# Designing a minibinder for a fungal tetratricopeptide repeat protein

The target, from a Rhizopogon vesiculosus tetratricopeptide repeat protein: MSDEALIASCRGWSIAFKQALYAASGDAALAAKDYDRAIELYSAAIGLDSTTDTIFVSRCTAKLGKMEWDDALVDAQRVR

The starting binder, 90 residues long: SPLRKSIKKITIKHLRQTVRVVKTGIVPDDAIAMLYTMLQLRSILSPSFLSSLREVVDMIKSPDFDENREKIIEILKSLIEILEEEIKNA

Predicted complex (target, then binder):
Amino acid sequence: MSDEALIASCRGWSIAFKQALYAASGDAALAAKDYDRAIELYSAAIGLDSTTDTIFVSRCTAKLGKMEWDDALVDAQRVR
Amino acid sequence: SPLRKSIKKITIKHLRQTVRVVKTGIVPDDAIAMLYTMLQLRSILSPSFLSSLREVVDMIKSPDFDENREKIIEILKSLIEILEEEIKNA
């Protein structure tokens, strides 16, 4: 294996590790139904590498959880 | 905690990758930078764990890397086993 191929195989490892930590923290917040914090943490992970589709799906899930709660609150507060 | 368990699993994955890279005899700067990021996890990884990981990084960067390569691999594998046991017993 050439030195170039070896270096390329390690490219982005620090970024990937950090991204995984943010995503795991988002998963924990999502499980706790802390949707705002989950969205914040997933957004931090996406900011490190915006090509990771699975994190976008996870953030979408958190946004849907927030919107259900927000939608219910809006309905309860409606004046007609 | 589920978060602490998840972070330990992520650390194990990346330590296994480090073992593979050390076996090749060349550890690129990107891999070393990842190990420095692990050293920041003081709330998750024990002081004794971090001390052993610091020794590994020092040996990787030392002129004695080739002589210490098998020792580095042995330490990395023991760190992986420690995390695996912590997850199992959590």

The site is a largely helical, nonpolar stretch of the target from D3 to A28, with aromatic W13 and F17 in the middle and polar R11, S14 and K18 alongside. The binder faces it with helices 1 and 2 and the adjoining loops.

All structures and binding outcomes here are computer predictions, not measurements. Each variant is made from, and compared with, the parent: the best design so far. Substitutions are always in the binder.

## S6→N, V21→E, M38→P

Q: What do S6→N, V21→E and M38→P do together?

A: Predicted affinity decreases sharply. In the parent, V21 meets target C10 and W13, and M38 meets target F17; the variant cannot be placed reliably. Burying a charge or disrupting helix 2 with proline could be responsible.

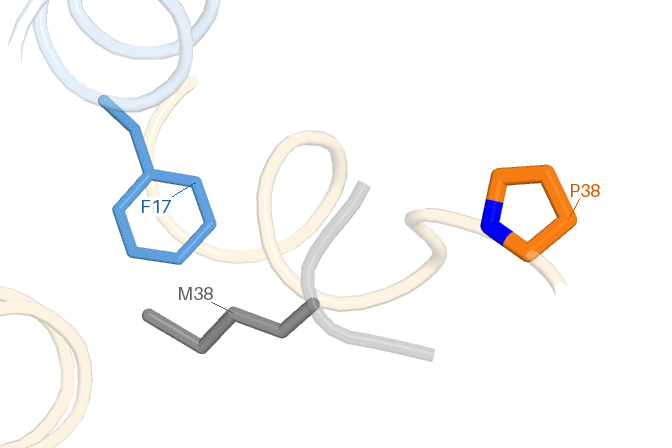
M38→P near target F17, overlaid on the parent's pose, with the old side chain gray, the new one orange and the target's residues blue. In every panel, a dashed line is a polar contact in that particular model; the text follows the consensus of the predictions, so the two can differ.

## I10→T, Q17→R, T18→K

Q: How does helix 1 take I10→T, Q17→R and T18→K?

A: The variant comes out far behind in the prediction, with no dependable binding position. Threonine may weaken I10's nonpolar contact with target F17 and A20, while two positive charges arrive near target W13.

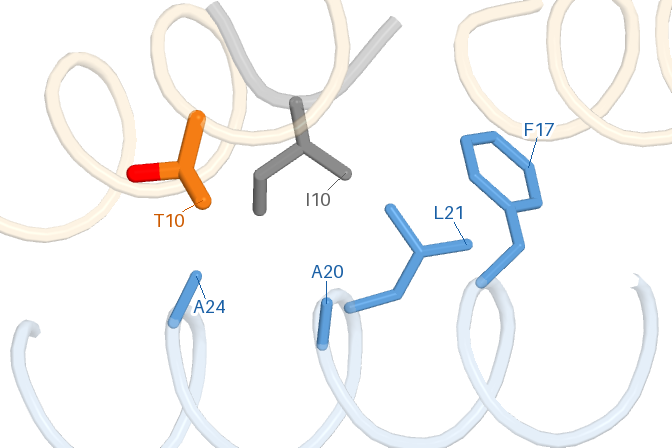
I10→T on the parent's pose, beside target F17, A20 and L21.

## I10→L, M34→Q

Q: What follows from I10→L with M34→Q?

A: The pair is far inferior by the score, and its placement is uncertain. Binder M34 lies against target W13, S14 and F17, where glutamine may be too polar. Leucine's different branching could also matter.

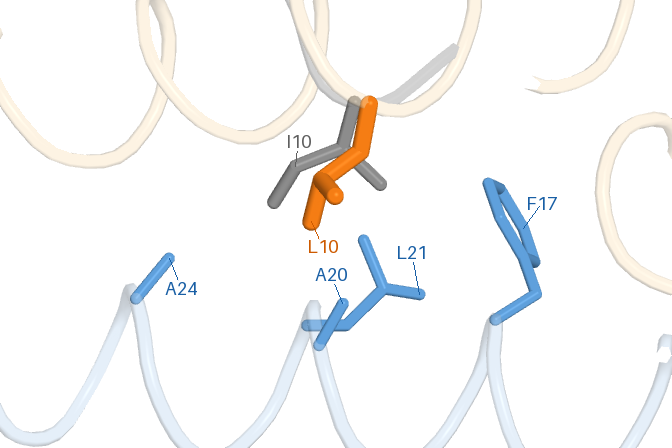
I10→L on the parent's pose, near target F17, A20 and L21.

## Q17→R, T37→D, M38→T

Q: How do Q17→R, T37→D and M38→T fare?

A: Predicted affinity decreases greatly, and no trustworthy complex emerges. The substitutions may disturb binder T37's hydrogen bond to target S14, while making the surroundings of both target rings more polar.

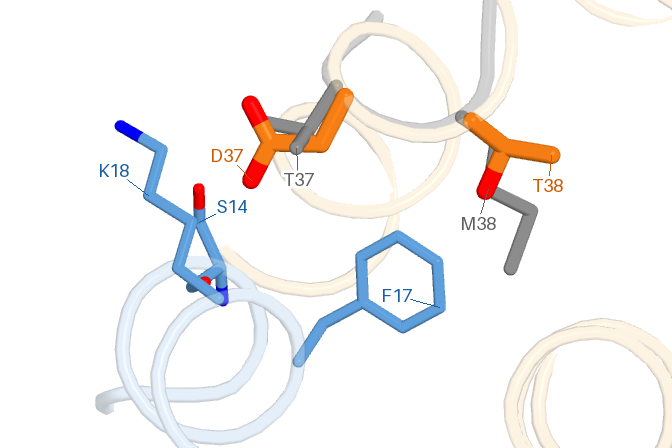
T37→D and M38→T on the parent's pose, with target S14, F17 and K18.

## T18→S, D30→K, M34→F

Q: What about T18→S, D30→K and M34→F?

A: This variant is far inferior by the score and lacks a clear docking position. Binder D30 touches target R11, which lysine might repel, and phenylalanine might crowd the target's rings.

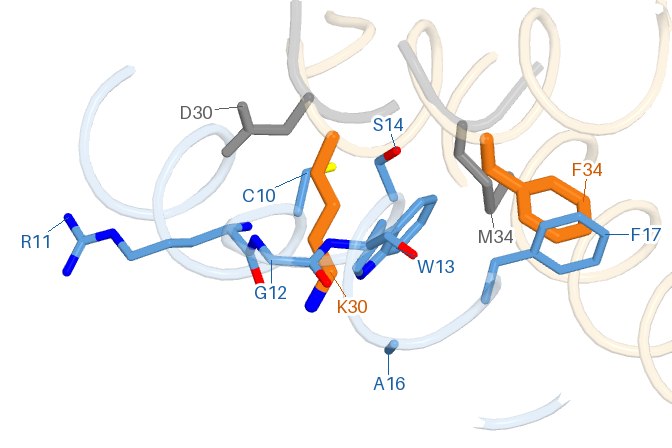
M34→F and D30→K on the parent's pose, facing target R11, W13 and F17.

## Q17→F, M34→I

Q: Where do Q17→F and M34→I leave the design?

A: Far behind in the prediction, with its binding geometry unresolved. Both original residues touch target W13, and a rigid ring or branched chain may fit there less easily.

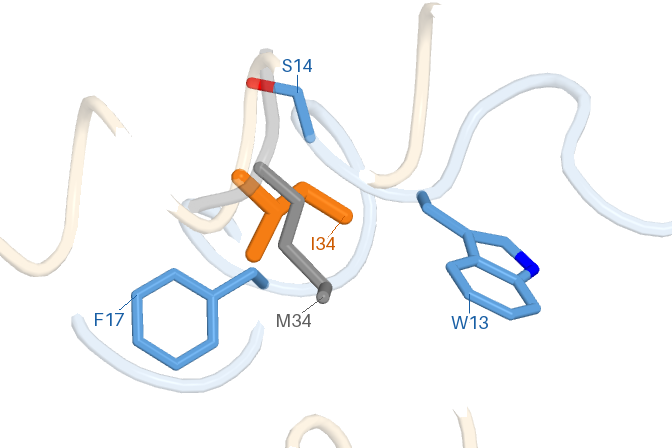
M34→I on the parent's pose, beside target W13, S14 and F17.

## V21→R, T24→M

Q: What happens with V21→R and T24→M?

A: Predicted affinity decreases steeply, and no reliable arrangement is found. Binder T24 only grazes target L6, but V21 rests on target C10 and W13, a patch that probably suits a long, charged arginine poorly.

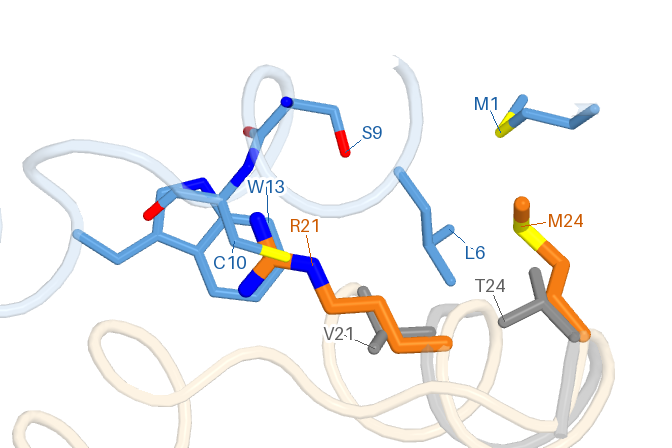
V21→R and T24→M on the parent's pose, near target L6, C10 and W13.

## I26→S

Q: What does I26→S do alone?

A: It is far inferior by the score and leaves the binder's position uncertain. The parent's I26 has no consistent target contact, so contacts do not explain this. It may support the loop between helices 1 and 2.

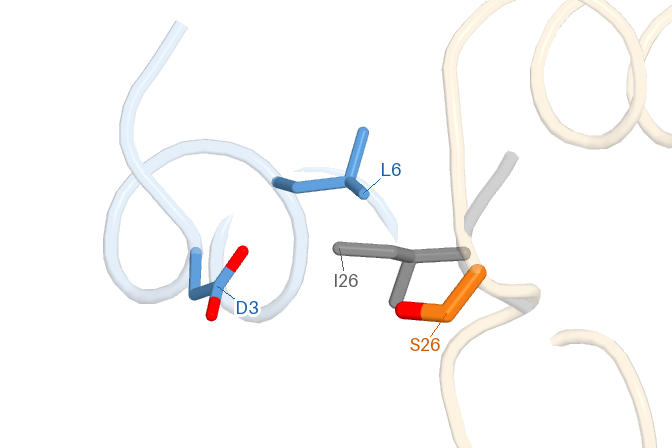
I26→S on the parent's pose, with target D3 and L6.

## Q17→I, M34→H

Q: How does Q17→I with M34→H compare?

A: It comes out far behind in the prediction, without a convincing fit. Flexible side chains beside target W13 give way to a branched chain and a polar ring, either of which may be awkward there.

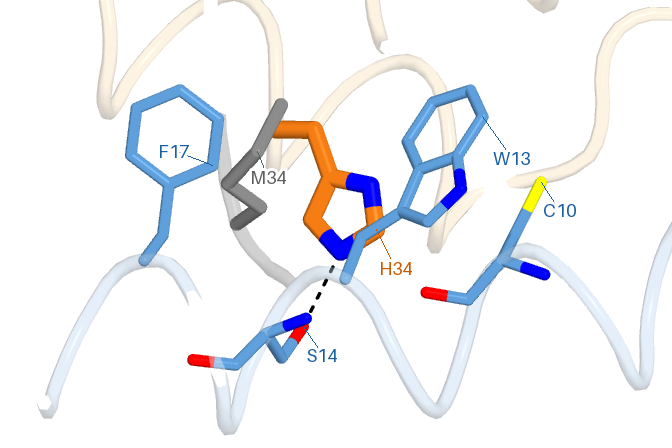
M34→H beside target W13, S14 and F17.

## M34→A, T37→S

Q: How does helix 2 take M34→A and T37→S?

A: Predicted affinity increases, and this variant replaces the starting design as parent. Binder A34 still touches target W13 but no longer S14 or F17. Binder S37 keeps the hydrogen bond to target S14 and contact with F17, losing K18. Smaller side chains may let the helix settle more comfortably, though neither substitution is tested alone.

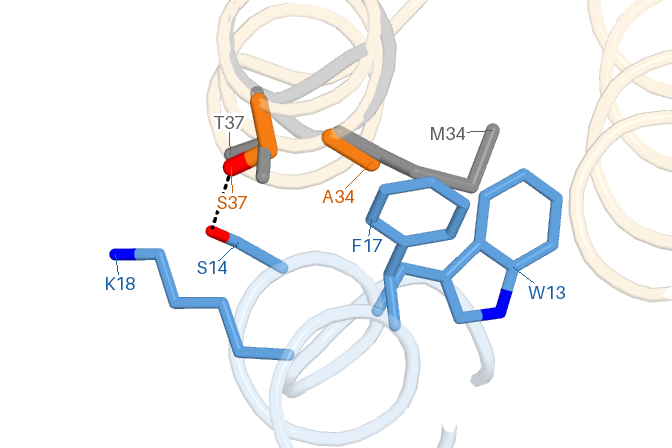
T37→S and M34→A with target W13, S14, F17 and K18.

## I10→Y, H14→N, Q17→F

Q: What comes of I10→Y, H14→N and Q17→F?

A: The variant is far inferior by the score and cannot be positioned with confidence. Tyrosine may overfill I10's space against target F17, A20 and L21, while asparagine removes the binder H14 ring that meets target F17.

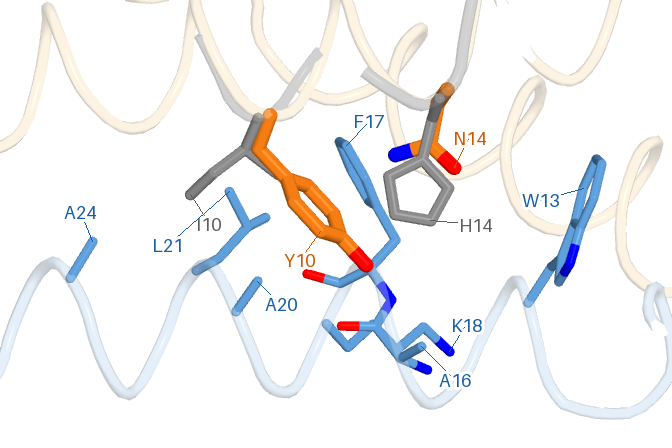
I10→Y and H14→N on the parent's pose, near target W13, F17, A20 and L21.

## Q17→F, D30→E, L41→A

Q: What is the effect of Q17→F, D30→E and L41→A?

A: Predicted affinity decreases sharply, leaving no dependable complex. Possible causes include added bulk at target W13, a longer acid beside target C10 and R11, and less cover for target F17.

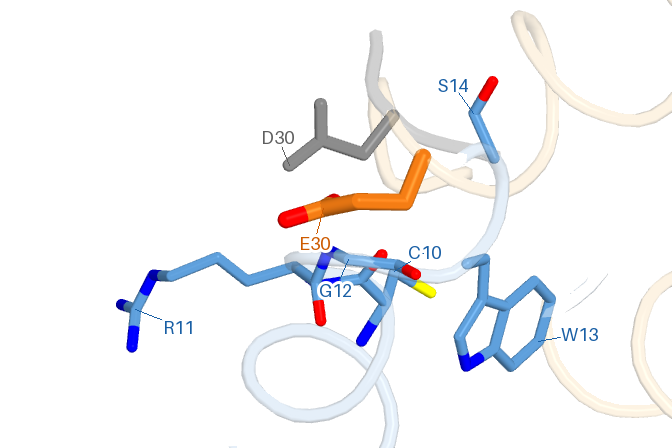
D30→E on the parent's pose, beside target C10, R11 and G12.

## L3→E, I7→K, A33→P

Q: How do L3→E, I7→K and A33→P fare?

A: They come out behind in the prediction. Binder E3 and K7 both hydrogen-bond to target S25, and binder H14 reaches target W13. However, binder T24 and P28 lose target I7, and binder A31 loses target C10. Position 33 still only brushes the target, but proline may distort helix 2. New hydrogen bonds apparently need not repay lost packing.

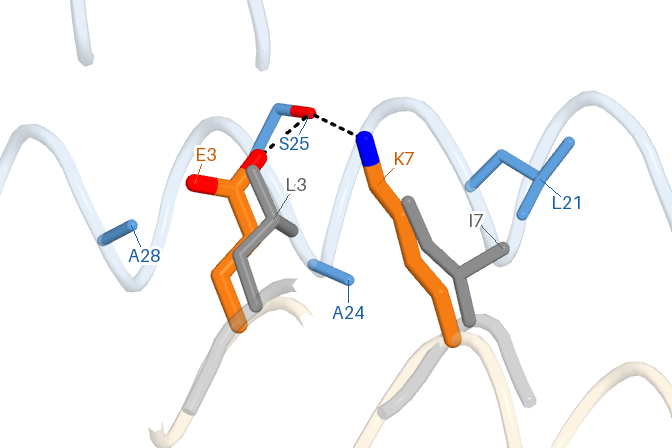
L3→E and I7→K facing target L21, A24, S25 and A28.

## T24→E, P28→L, A31→R

Q: What happens with T24→E, P28→L and A31→R?

A: The result is far inferior by the score, with no settled placement. Glutamate may repel target D3, leucine may reshape the loop against target I7 and C10, and arginine may not fit alanine's space beside target C10 and W13.

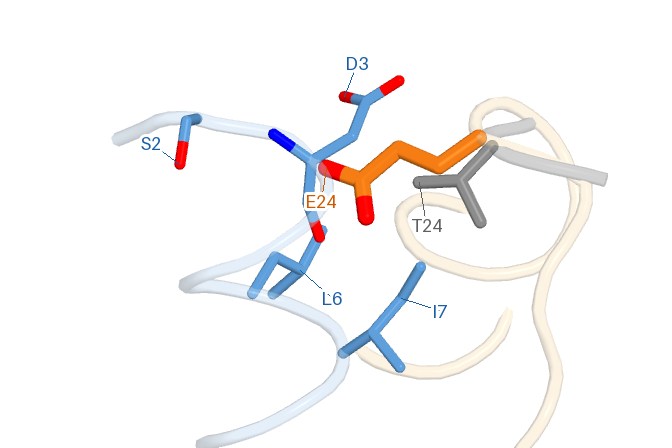
T24→E on the parent's pose, near target D3, L6 and I7.

## H14→Y

Q: What does H14→Y do alone?

A: It is superior by the score and becomes the parent. Histidine touches target F17, whereas tyrosine reaches both W13 and F17. The larger aromatic surface plausibly outweighs binder I10's lost contact with target L21.

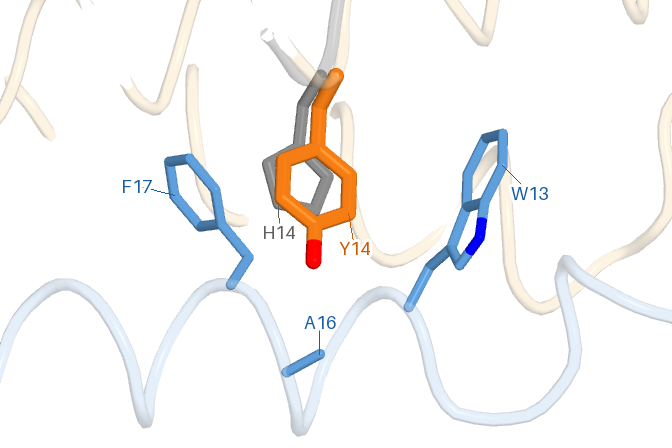
H14→Y with target W13, A16 and F17.

## R16→K, Q17→P, R54→Q

Q: What follows from R16→K, Q17→P and R54→Q?

A: The variant comes out ahead in the prediction, and all three are carried forward. Proline keeps glutamine's contact with target W13, while binder positions 16 and 54 (in helix 3) make no lasting target contact before or after. Binder V21 loses target W13, and binder T24 loses target I7. These contacts do not explain the gain, and proline usually strains a helix.

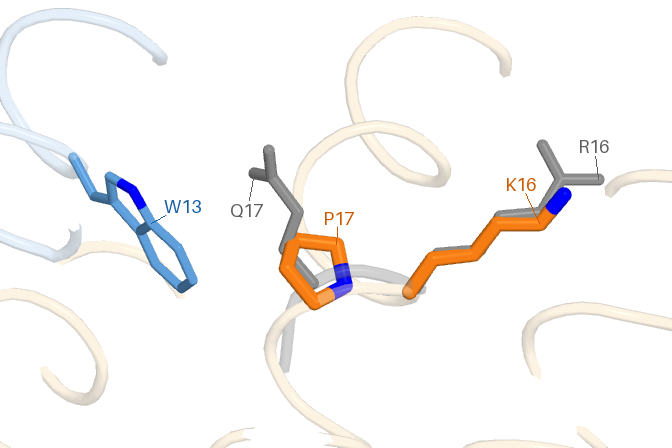
Q17→P and R16→K with target W13.

## L41→E

Q: How does L41→E compare with the parent?

A: Predicted affinity decreases greatly, so the parent stays. Leucine, in the loop after helix 2, rests against target F17; glutamate touches target L21 instead. Trading nonpolar cover of that ring for a charge is the likely cost.

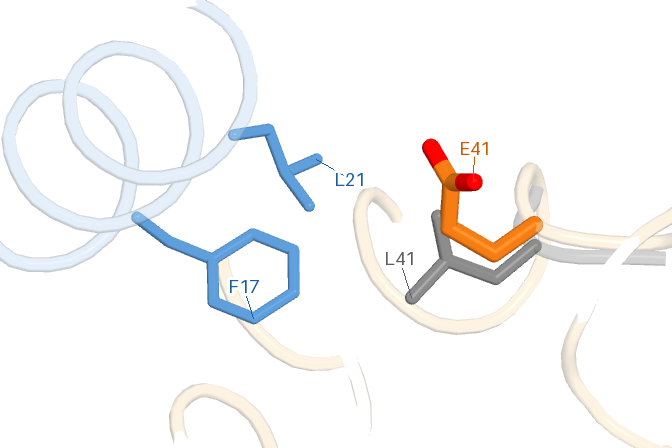
L41→E near target F17 and L21.

## The resulting design

The best design carries H14→Y, R16→K, Q17→P, M34→A, T37→S and R54→Q, and is far superior to the start by the score.

Its sequence: SPLRKSIKKITIKYLKPTVRVVKTGIVPDDAIAALYSMLQLRSILSPSFLSSLQEVVDMIKSPDFDENREKIIEILKSLIEILEEEIKNA

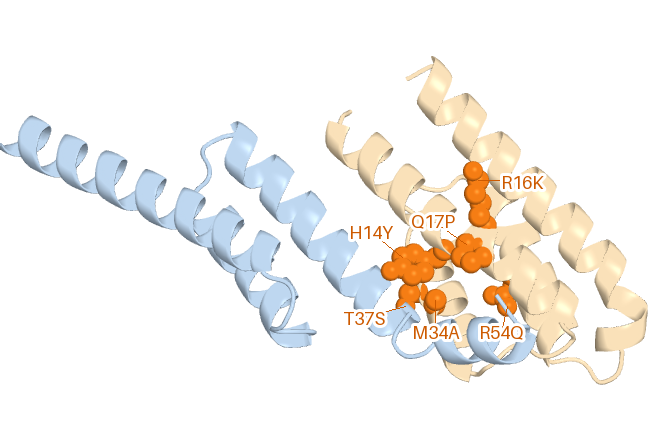
The final complex, with the target pale blue, the binder pale orange and side chains that differ from the start as orange spheres.

## What this target wants

The predictions favor nonpolar cover for target W13 and F17. Binder Y14 spans both; binder P17, A31 and A34 meet W13; and binder I10, M38 and L41 meet F17. Single substitutions give the clearest support for tyrosine at 14 and hydrophobic residues at 41 and 26, the last touching target I7 in the final model.

On helix 2, the predictions favor a small residue at 34 together with a small hydroxyl at 37 that hydrogen-bonds to target S14. Binder D30 sits by target R11 and hydrogen-bonds to the backbone of target G12. Nonpolar binder L3 and I7 cover one end of the site, and V21 and P28 the other.

The predictions argue against serine at binder position 26 and glutamate at 41. They also disfavor new charges at 3, 7, 17, 21, 24, 31 or 37, bulky residues at 17 or 34, and the replacements tried for I10, D30 and M38, although these were tested only in combinations, so individual blame remains uncertain.